User: How does a binder get a grip on a helical surface where charged side chains mingle with nonpolar ones? The target is small ribosomal subunit protein uS15 from Staphylococcus aureus, and the binder is a nanobody.

Target sequence: MAISQERKNEIIKEYRVHETDTGSPEVQIAVLTAEINAVNEHLRTHKKDHHSRRGLLKMVGRRRHLLNYLRSKDIQRYRELIKSLGIRR

Starting nanobody: DVQLVESGGGLVQAGGSLRLSCAASGFTVSKGIWYWGRQAPGKGREWVSGINLIFDNTAYASSVKGRFTISRDNAKNTLYLQMNNLKPEDTALYYCARQIGFRGLYDYWGQGTQVTVSS

The two are predicted to dock like this:
């Protein structure tokens, strides 16, 4: 289940690292985190929705890749981002 | 545009409690990343507590953890800081802030409300 465009735009505004940022690791990871949270919530009441569960696993993998990239590039940006998003690791 | 007005400060004895309010206009409190900071006389500003309403998490400085609680009331468009077990070291001007963008790209601050804790 996708988040609304309105919510996605809010997240982009809150996680941009400069005024014209639309694609930094921070923005991409934040949007993915909101998408993952929405699918997790959906699966709490639709536990046998294997299509959505498969999509969730893909998003988690992609977020992990971006997080690993950010950590290797700039550990301080990584630490601040995971703290803001409420993510462990 | 954005206006933040803090209230609820005052003089209180050590061990006492106060609840600070931050009334916001120009922004909806139910959205965004907000925090309380404080500044003691002759010292720099210290981040105290934050609430992230995009992802629903809170954080506290170690010096206030367990004693202070950040919260909000969406209907009143107001942010709160409940301060319990106050210590003289908590004496400061307390201000609320709205963080725009990541890593403090822009911050809007109120004028602050004075909290004085006597021994």
């Amino acid at each position: 289940m996708a988040i609304s465009q309105e919510r996605k735009n809010e997240i982009i505004k809150e996680y941009r690292v400069h005024e014209t940022d639309t694609g930094s690791p921070e923005v991409q990871i934040a949007v993915l985190t909101a998408e993952i949270n929405a699918v997790n919530e959906h699966l709490r009441t639709h536990k046998k929705d294997h299509h959505s569960r498969r999509g969730l696993l893909k998003m988690v993998g992609r977020r992990r890749h971006l997080l690993n990239y950010l950590r290797s590039k700039d550990i301080q940006r990584y630490r601040e981002l995971i703290k803001s998003l409420g993510i462990r690791r | 545009d954005v206006q933040l007005v803090e209230s609820g400060g005052g003089l209180v004895q050590a061990g006492g409690s106060l609840r600070l309010s931050c009334a916001a206009s120009g922004f909806t409190v139910s959205k965004g990343i907000w925090y309380w900071g404080r500044q003691a006389p002759g010292k720099g500003r210290e981040w105290v507590s934050g609430i992230n309403l995009i992802f629903d998490n809170t954080a506290y400085a170690s010096s206030v953890k367990g004693r202070f609680t950040i919260s909000r009331d969406n209907a009143k468009n107001t942010l709160y800081l409940q301060m319990n077990n106050l210590k003289p070291e908590d004496t400061a001007l307390y201000y609320c802030a709205r963080q725009i963008g990541f890593r403090g790209l822009y911050d809007y601050w109120g004028q602050g409300t004075q909290v004085t804790v006597s021994s």

Reply: It has to cover nonpolar surface while leaving charged groups either paired or in water. All structures and outcomes here are computed, and none is confirmed by experiment. Numbering runs sequentially along each chain, without an antibody scheme.

User: In the binder's CDR3, F102 lies against target Y15, V17, E26, E80, L81 and S84, and pairs its backbone with those of E14 and R16. Does F102->Y favour binding or disfavour it?

Reply: Disfavours it, in the prediction, so the starting design remains the baseline. Tyrosine keeps the backbone pairing and hydrogen-bonds to the backbone of target E80 and L81, while binder R103 loses touch with target R77. Burying a hydroxyl may cost more than those bonds repay.

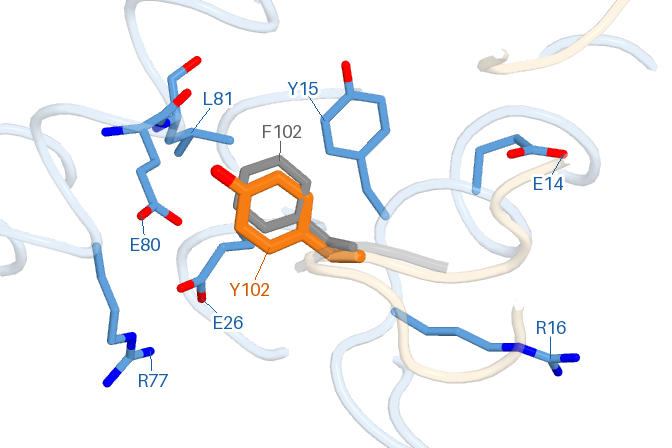
F102->Y near target Y15, E80 and L81, with the old side chain gray, the new one orange and target residues blue. Dashes in these pictures mark polar contacts in a single prediction; a bond that most other predictions lack is treated as absent in the text.

User: Binder F55, in CDR2, covers target Y15, A30, T33, A34 and L85, and L105, in CDR3, touches target H18. Summarise the binding consequence of F55->T + F102->Y + L105->Y.

Reply: Greatly reduced predicted binding, with no reliable placement of the nanobody. Losing the ring at 55 plausibly adds to the tyrosine penalty at 102, but the contributions cannot be separated.

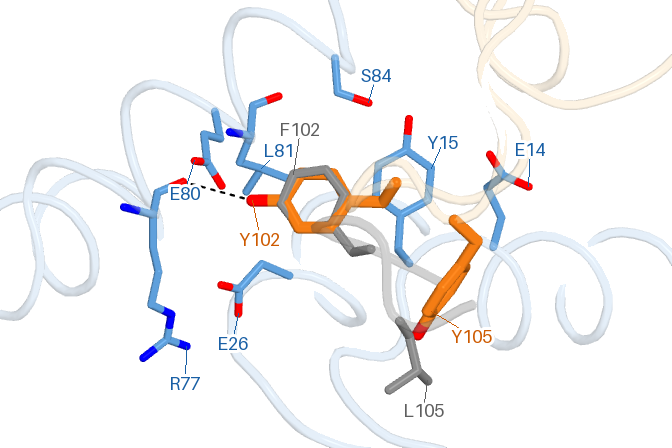
F102->Y + L105->Y, with target Y15, E26, E80 and L81.

User: The binder's CDR3 residue R103 rests on target R77 and forms a salt bridge with E80. Will F55->V + R103->K + L105->T let the binder engage more strongly?

Reply: No, less strongly, as modelled. The nanobody shifts: V55 keeps much of the old patch but misses target Y15, while K103 and T105 only graze the surface. Binder R98 also loses its salt bridge to target E14. The smaller side chains may seat the loops less well, though no single mutation can be blamed.

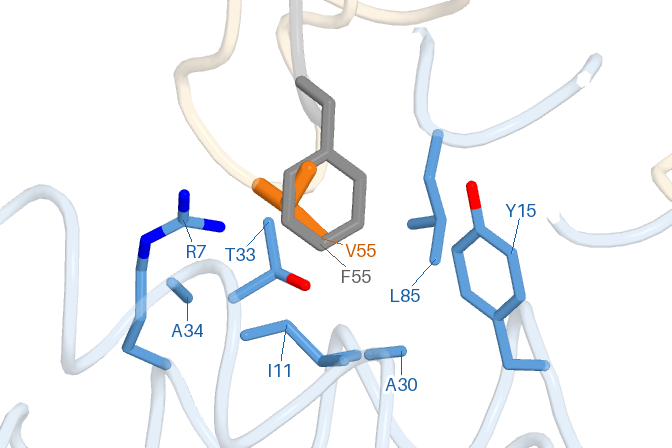
F55->V, with target Y15, A30, T33, A34 and L85.

User: In CDR2, binder D56 has no stable contact, and N57 hydrogen-bonds to the backbone of target S84. Is D56->E + N57->F + R103->Y bad news for binding?

Reply: Yes, the prediction is very bad news, and no dependable arrangement emerges. Phenylalanine cannot supply the side-chain hydrogen bond, nor tyrosine the salt bridge, so either loss could matter.

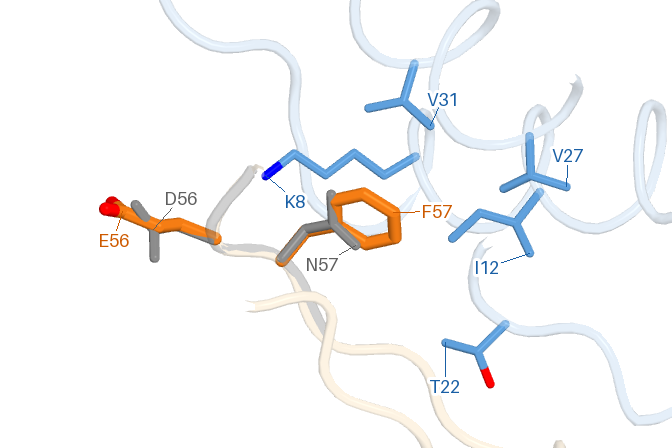
N57->F + D56->E, with the old binder overlaid on the new pose, near target K8, I12, T22, V27 and V31.

User: Binder K31, in CDR1, forms a salt bridge with target E10. Can you tell me whether K31->Y improves or worsens binding?

Reply: Neither; it looks neutral in the prediction and is not kept. Tyrosine still leans on target E10, and binder G101 gains a backbone hydrogen bond with target K13. The salt bridge seems dispensable, perhaps because water competes for both charges.

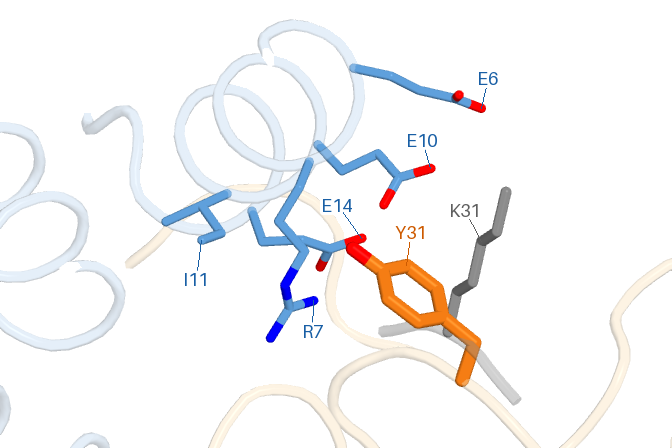
K31->Y, with target R7, E10 and E14.

User: Does R103->N alone, replacing the binder arginine beside target R77 and E80, favour binding or disfavour it?

Reply: It heavily disfavours predicted binding, leaving the nanobody's position uncertain. Asparagine is short and neutral, which suggests that arginine's reach, charge or both help to anchor CDR3.

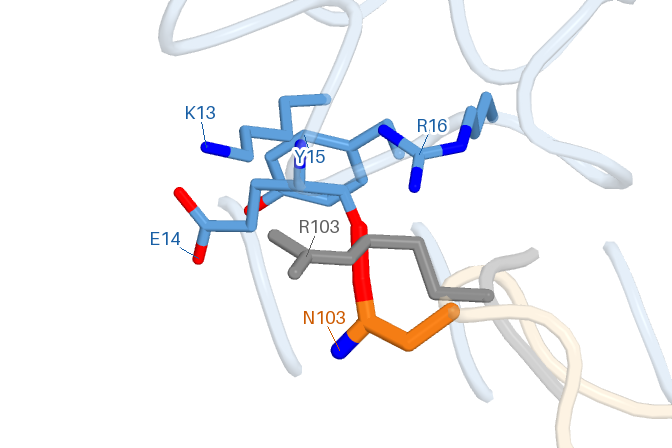
R103->N, with the old binder overlaid on the new pose, near target K13, E14, Y15 and R16.

User: Binder I54, in CDR2, touches target E14 and hydrogen-bonds through its backbone to target R7. What is the binding consequence of I54->V?

Reply: Enhanced binding is predicted, and this variant becomes the baseline. Valine keeps the same interactions, so the contacts do not explain the gain. A smaller branched side chain may simply fit more easily against the helix.

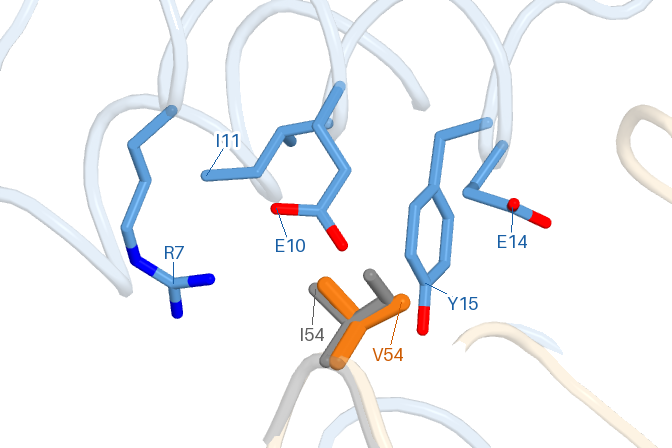
I54->V, with target R7, I11 and E14.

User: In this baseline, binder K31 has no lasting contact. Will K31->T let the binder engage more strongly?

Reply: No, about as strongly, by the computation, so the baseline stands. Threonine finds no steady partner either, which fits a tolerant position at the edge of the interface.

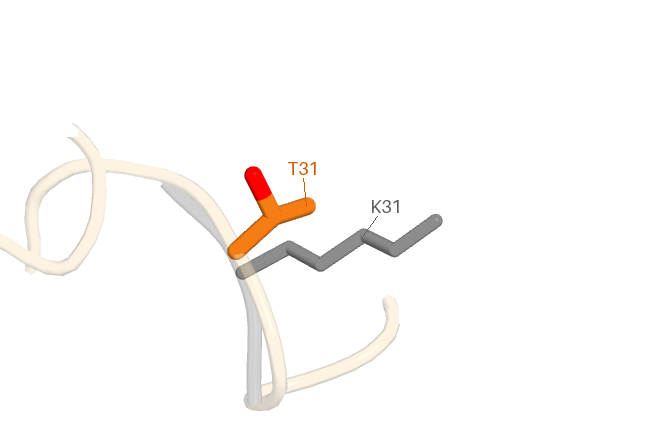
K31->T, with no target residue close enough to be drawn.

User: Binder R98, in CDR3, pairs its charge with target E14. Is R98->Q bad news for binding?

Reply: No, it is predicted to be neither good nor bad, and R98 stays. Glutamine gives up the salt bridge, while binder I33 gains contact with target E14, and binder V54 with target E10 and I11. That packing may offset the loss.

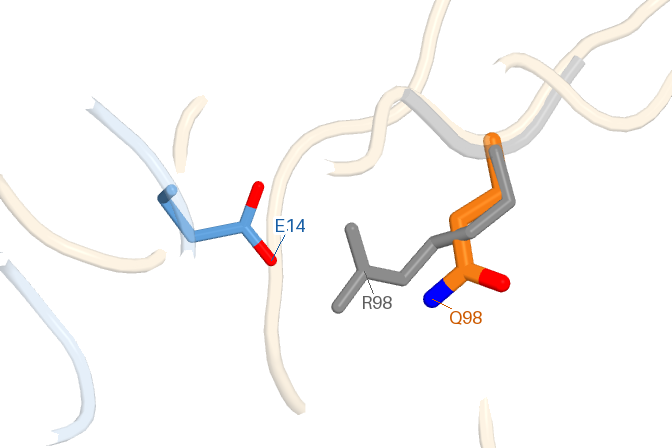
R98->Q, with target E14.

User: Binder I33, in CDR1, touches target Y15, whereas binder K31 and the CDR3 residue D107 lack steady partners. Does K31->T + I33->R + D107->K improve or worsen binding?

Reply: Improves it slightly, as modelled, and all three mutations join the baseline. R33 still touches target Y15 and adds a salt bridge to E14 and a hydrogen bond to its backbone. T31 hydrogen-bonds to target E10, while K107 stays unengaged. Arginine seems well suited to this acidic stretch, but its effect is not isolated.

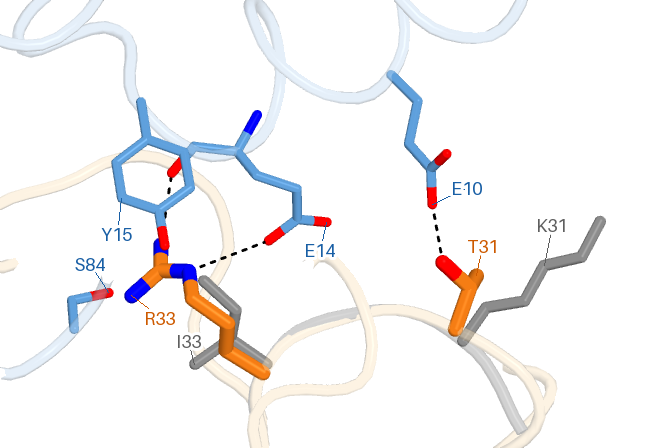
I33->R + K31->T, with target E10, E14, Y15 and S84.

User: Binder F102 now sits among target Y15, E26, E80, L81 and S84, with a backbone bond to R16. Does F102->M favour binding or disfavour it?

Reply: Favours it, according to the prediction, so M102 is carried forward. It keeps those contacts except target S84. Nearby, binder Q99 and the R103 backbone hydrogen-bond to target E80, replacing the R103 salt bridge, and binder G101 switches its backbone bond from target K13 to E14. Flexible, nonpolar methionine may fill the pocket while letting the loop settle.

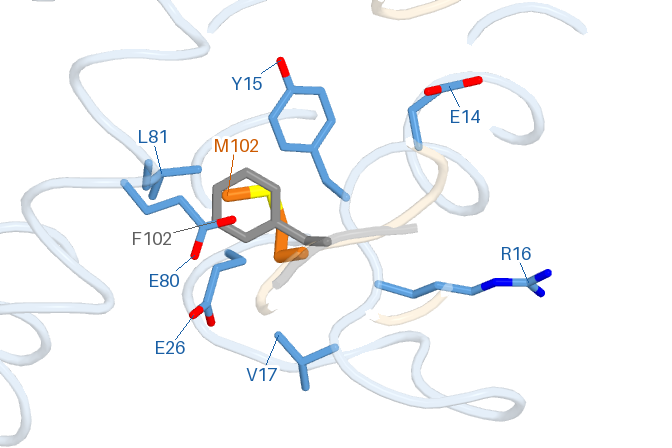
F102->M, with target Y15, R16, E26, E80 and L81.

User: Binder T31 hydrogen-bonds to target E10. Summarise the binding consequence of the reversal T31->K.

Reply: Essentially unaltered predicted binding, so T31 remains. Lysine makes no persistent contact, and binder N57 loses its bond to the backbone of target S84. Neither that bond nor the threonine's appears essential here.

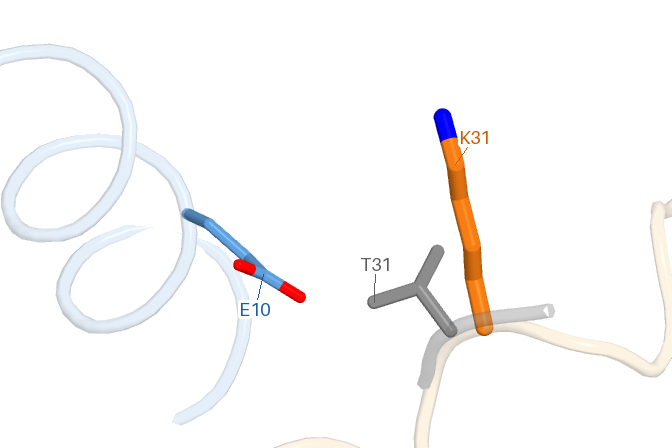
T31->K, with target E10.

User: Binder M102 nestles against target Y15, E26, E80 and L81. Will M102->R let the binder engage more strongly?

Reply: No, it is expected to bind less strongly. Arginine hydrogen-bonds to target S84 and the E80 backbone but loses the packing against L81, and binder Q99 lets go of target E80. As with tyrosine, a polar group seems a poor trade in this pocket, even when it finds partners.

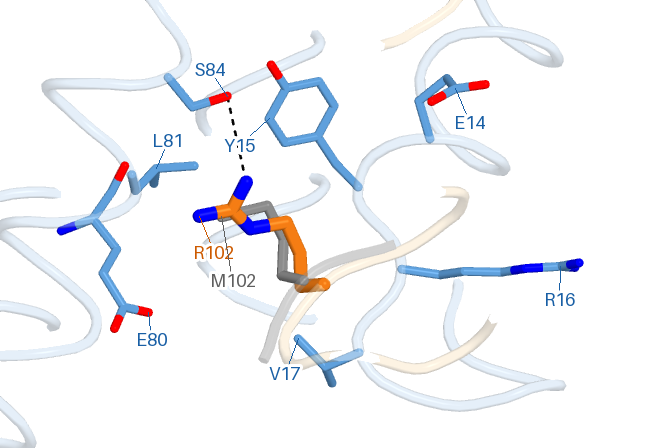
M102->R, with target Y15, E80, L81 and S84.

User: Binder N52, in CDR2, hydrogen-bonds to target Y15 and S84. Binder T31 bonds to target E10, and F55 covers its patch, now including target I11. Is T31->R + N52->S + F55->W bad news?

Reply: Yes, predicted binding falls sharply. R31 gains a salt bridge to target E10, but S52 merely touches target L85, and W55 leaves the patch for target N37. Serine is probably too short for the old bonds and tryptophan too bulky for the patch, though their shares are unknown.

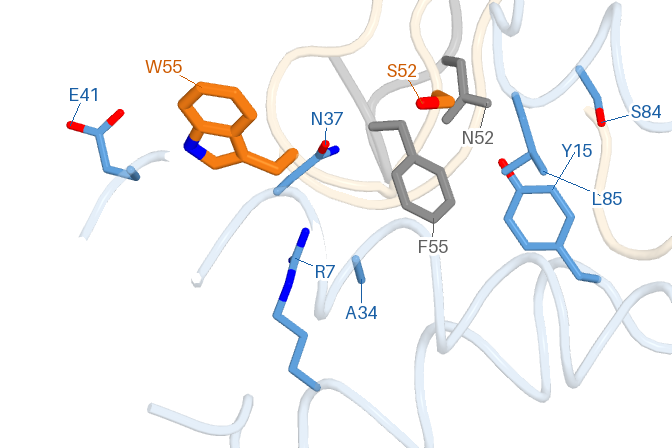
F55->W + N52->S, with target Y15, N37, S84 and L85.

User: Binder R103 now lies against target V17 and the like-charged R77, with its backbone bonded to target E80. Can you tell me whether R103->E improves or worsens binding?

Reply: Worsens it, as computed. The backbone bond survives, but glutamate loses the packing against target V17 and R77 and brings its negative charge close to E80. Repulsion and lost reach probably both contribute.

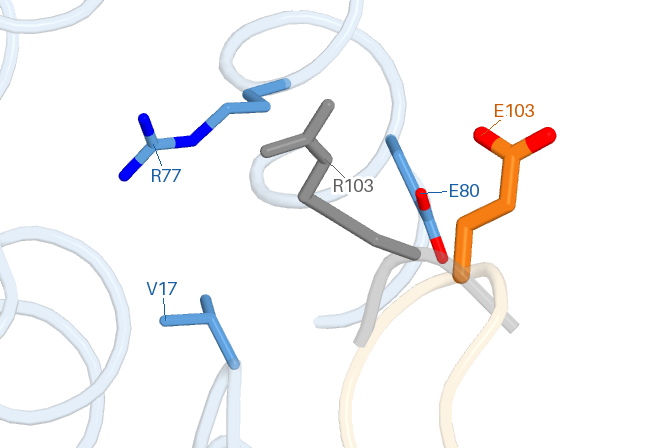
R103->E, with target V17, R77 and E80.

User: Binder G101, in CDR3, pairs backbones with target E14, while T31 bonds to target E10 and L105 touches target H18. Does T31->Y + G101->K + L105->S favour binding or disfavour it?

Reply: Strongly disfavours it in the prediction. Y31 rests on target E10, but K101 loses the backbone pairing and only brushes the target, and S105 has no stable contact. Since position 31 tolerates tyrosine in an earlier variant, the CDR3 mutations are likelier causes; glycine may allow a close approach that lysine prevents.

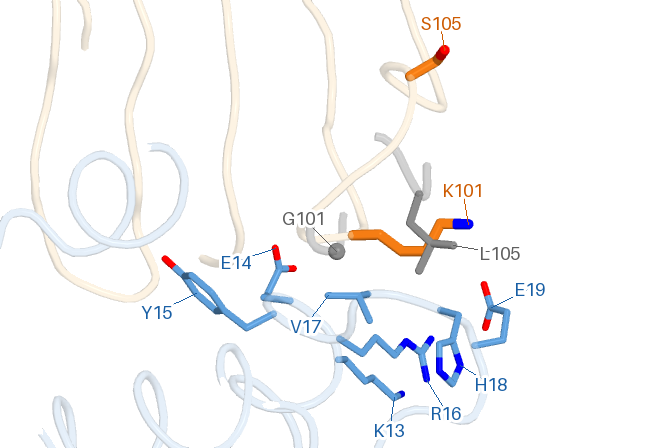
G101->K + L105->S, with target E14, R16, H18 and E19.

User: Binder T31 and R98 engage target E10 and E14 respectively, and F55 covers the patch around target Y15 and A34. What is the binding consequence of T31->N + F55->L + R98->H?

Reply: Much reduced predicted binding, with no trustworthy pose from which to read contacts. Positions 31 and 98 accept other single mutations, so suspicion falls on losing the F55 ring, although that remains an inference.

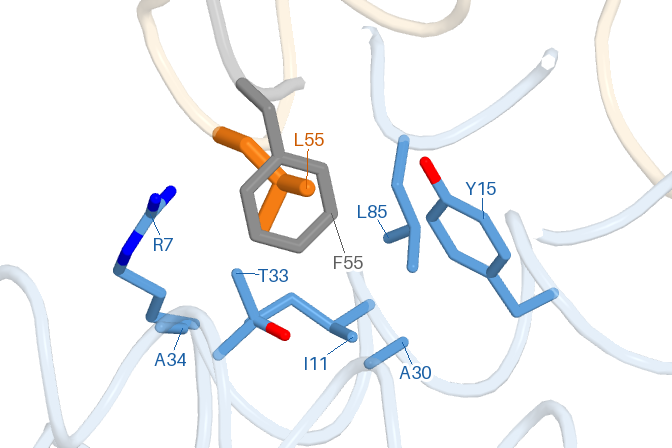
F55->L, with target I11, Y15, A30, A34 and L85.

User: Which design comes out best overall?

Reply: The one carrying K31->T + I33->R + I54->V + F102->M + D107->K. Its predicted binding is far better than the starting design's, and its interface is modelled with confidence.

Final nanobody: DVQLVESGGGLVQAGGSLRLSCAASGFTVSTGRWYWGRQAPGKGREWVSGINLVFDNTAYASSVKGRFTISRDNAKNTLYLQMNNLKPEDTALYYCARQIGMRGLYKYWGQGTQVTVSS

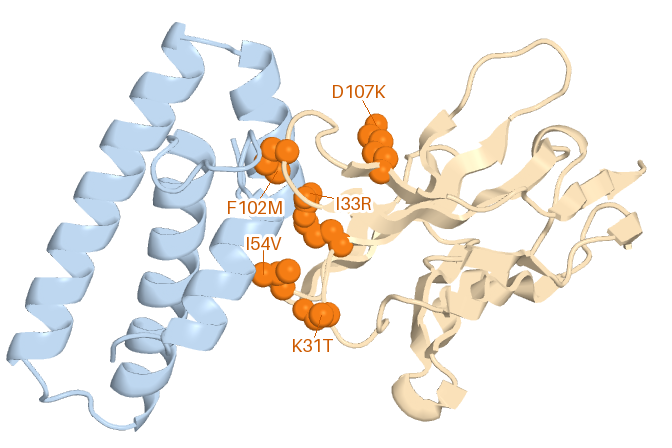
The whole final complex, with the target pale blue, the binder pale orange and side chains that differ from the start as orange spheres.

User: What does this target want from a binder?

Reply: The predictions favour well-fitted nonpolar side chains around target Y15: phenylalanine at binder position 55 and methionine at 102, with a compact valine nearby at 54. Every variant replacing F55 fares worse, though always alongside other mutations.

Around that core, they favour long, positive arginine at 103, near target R77 and E80. With less direct evidence, they also favour arginine at 33 facing target E14, asparagine at 52 bonding to target Y15 and S84, and glycine at 101 for close backbone pairing. Binder position 31 is permissive, and 98 accepts glutamine.

They argue against tyrosine or arginine at 102, short neutral or acidic side chains at 103, and combinations that resize F55 or crowd G101. An added hydrogen bond or salt bridge does not reliably improve predicted binding when the packing around it suffers.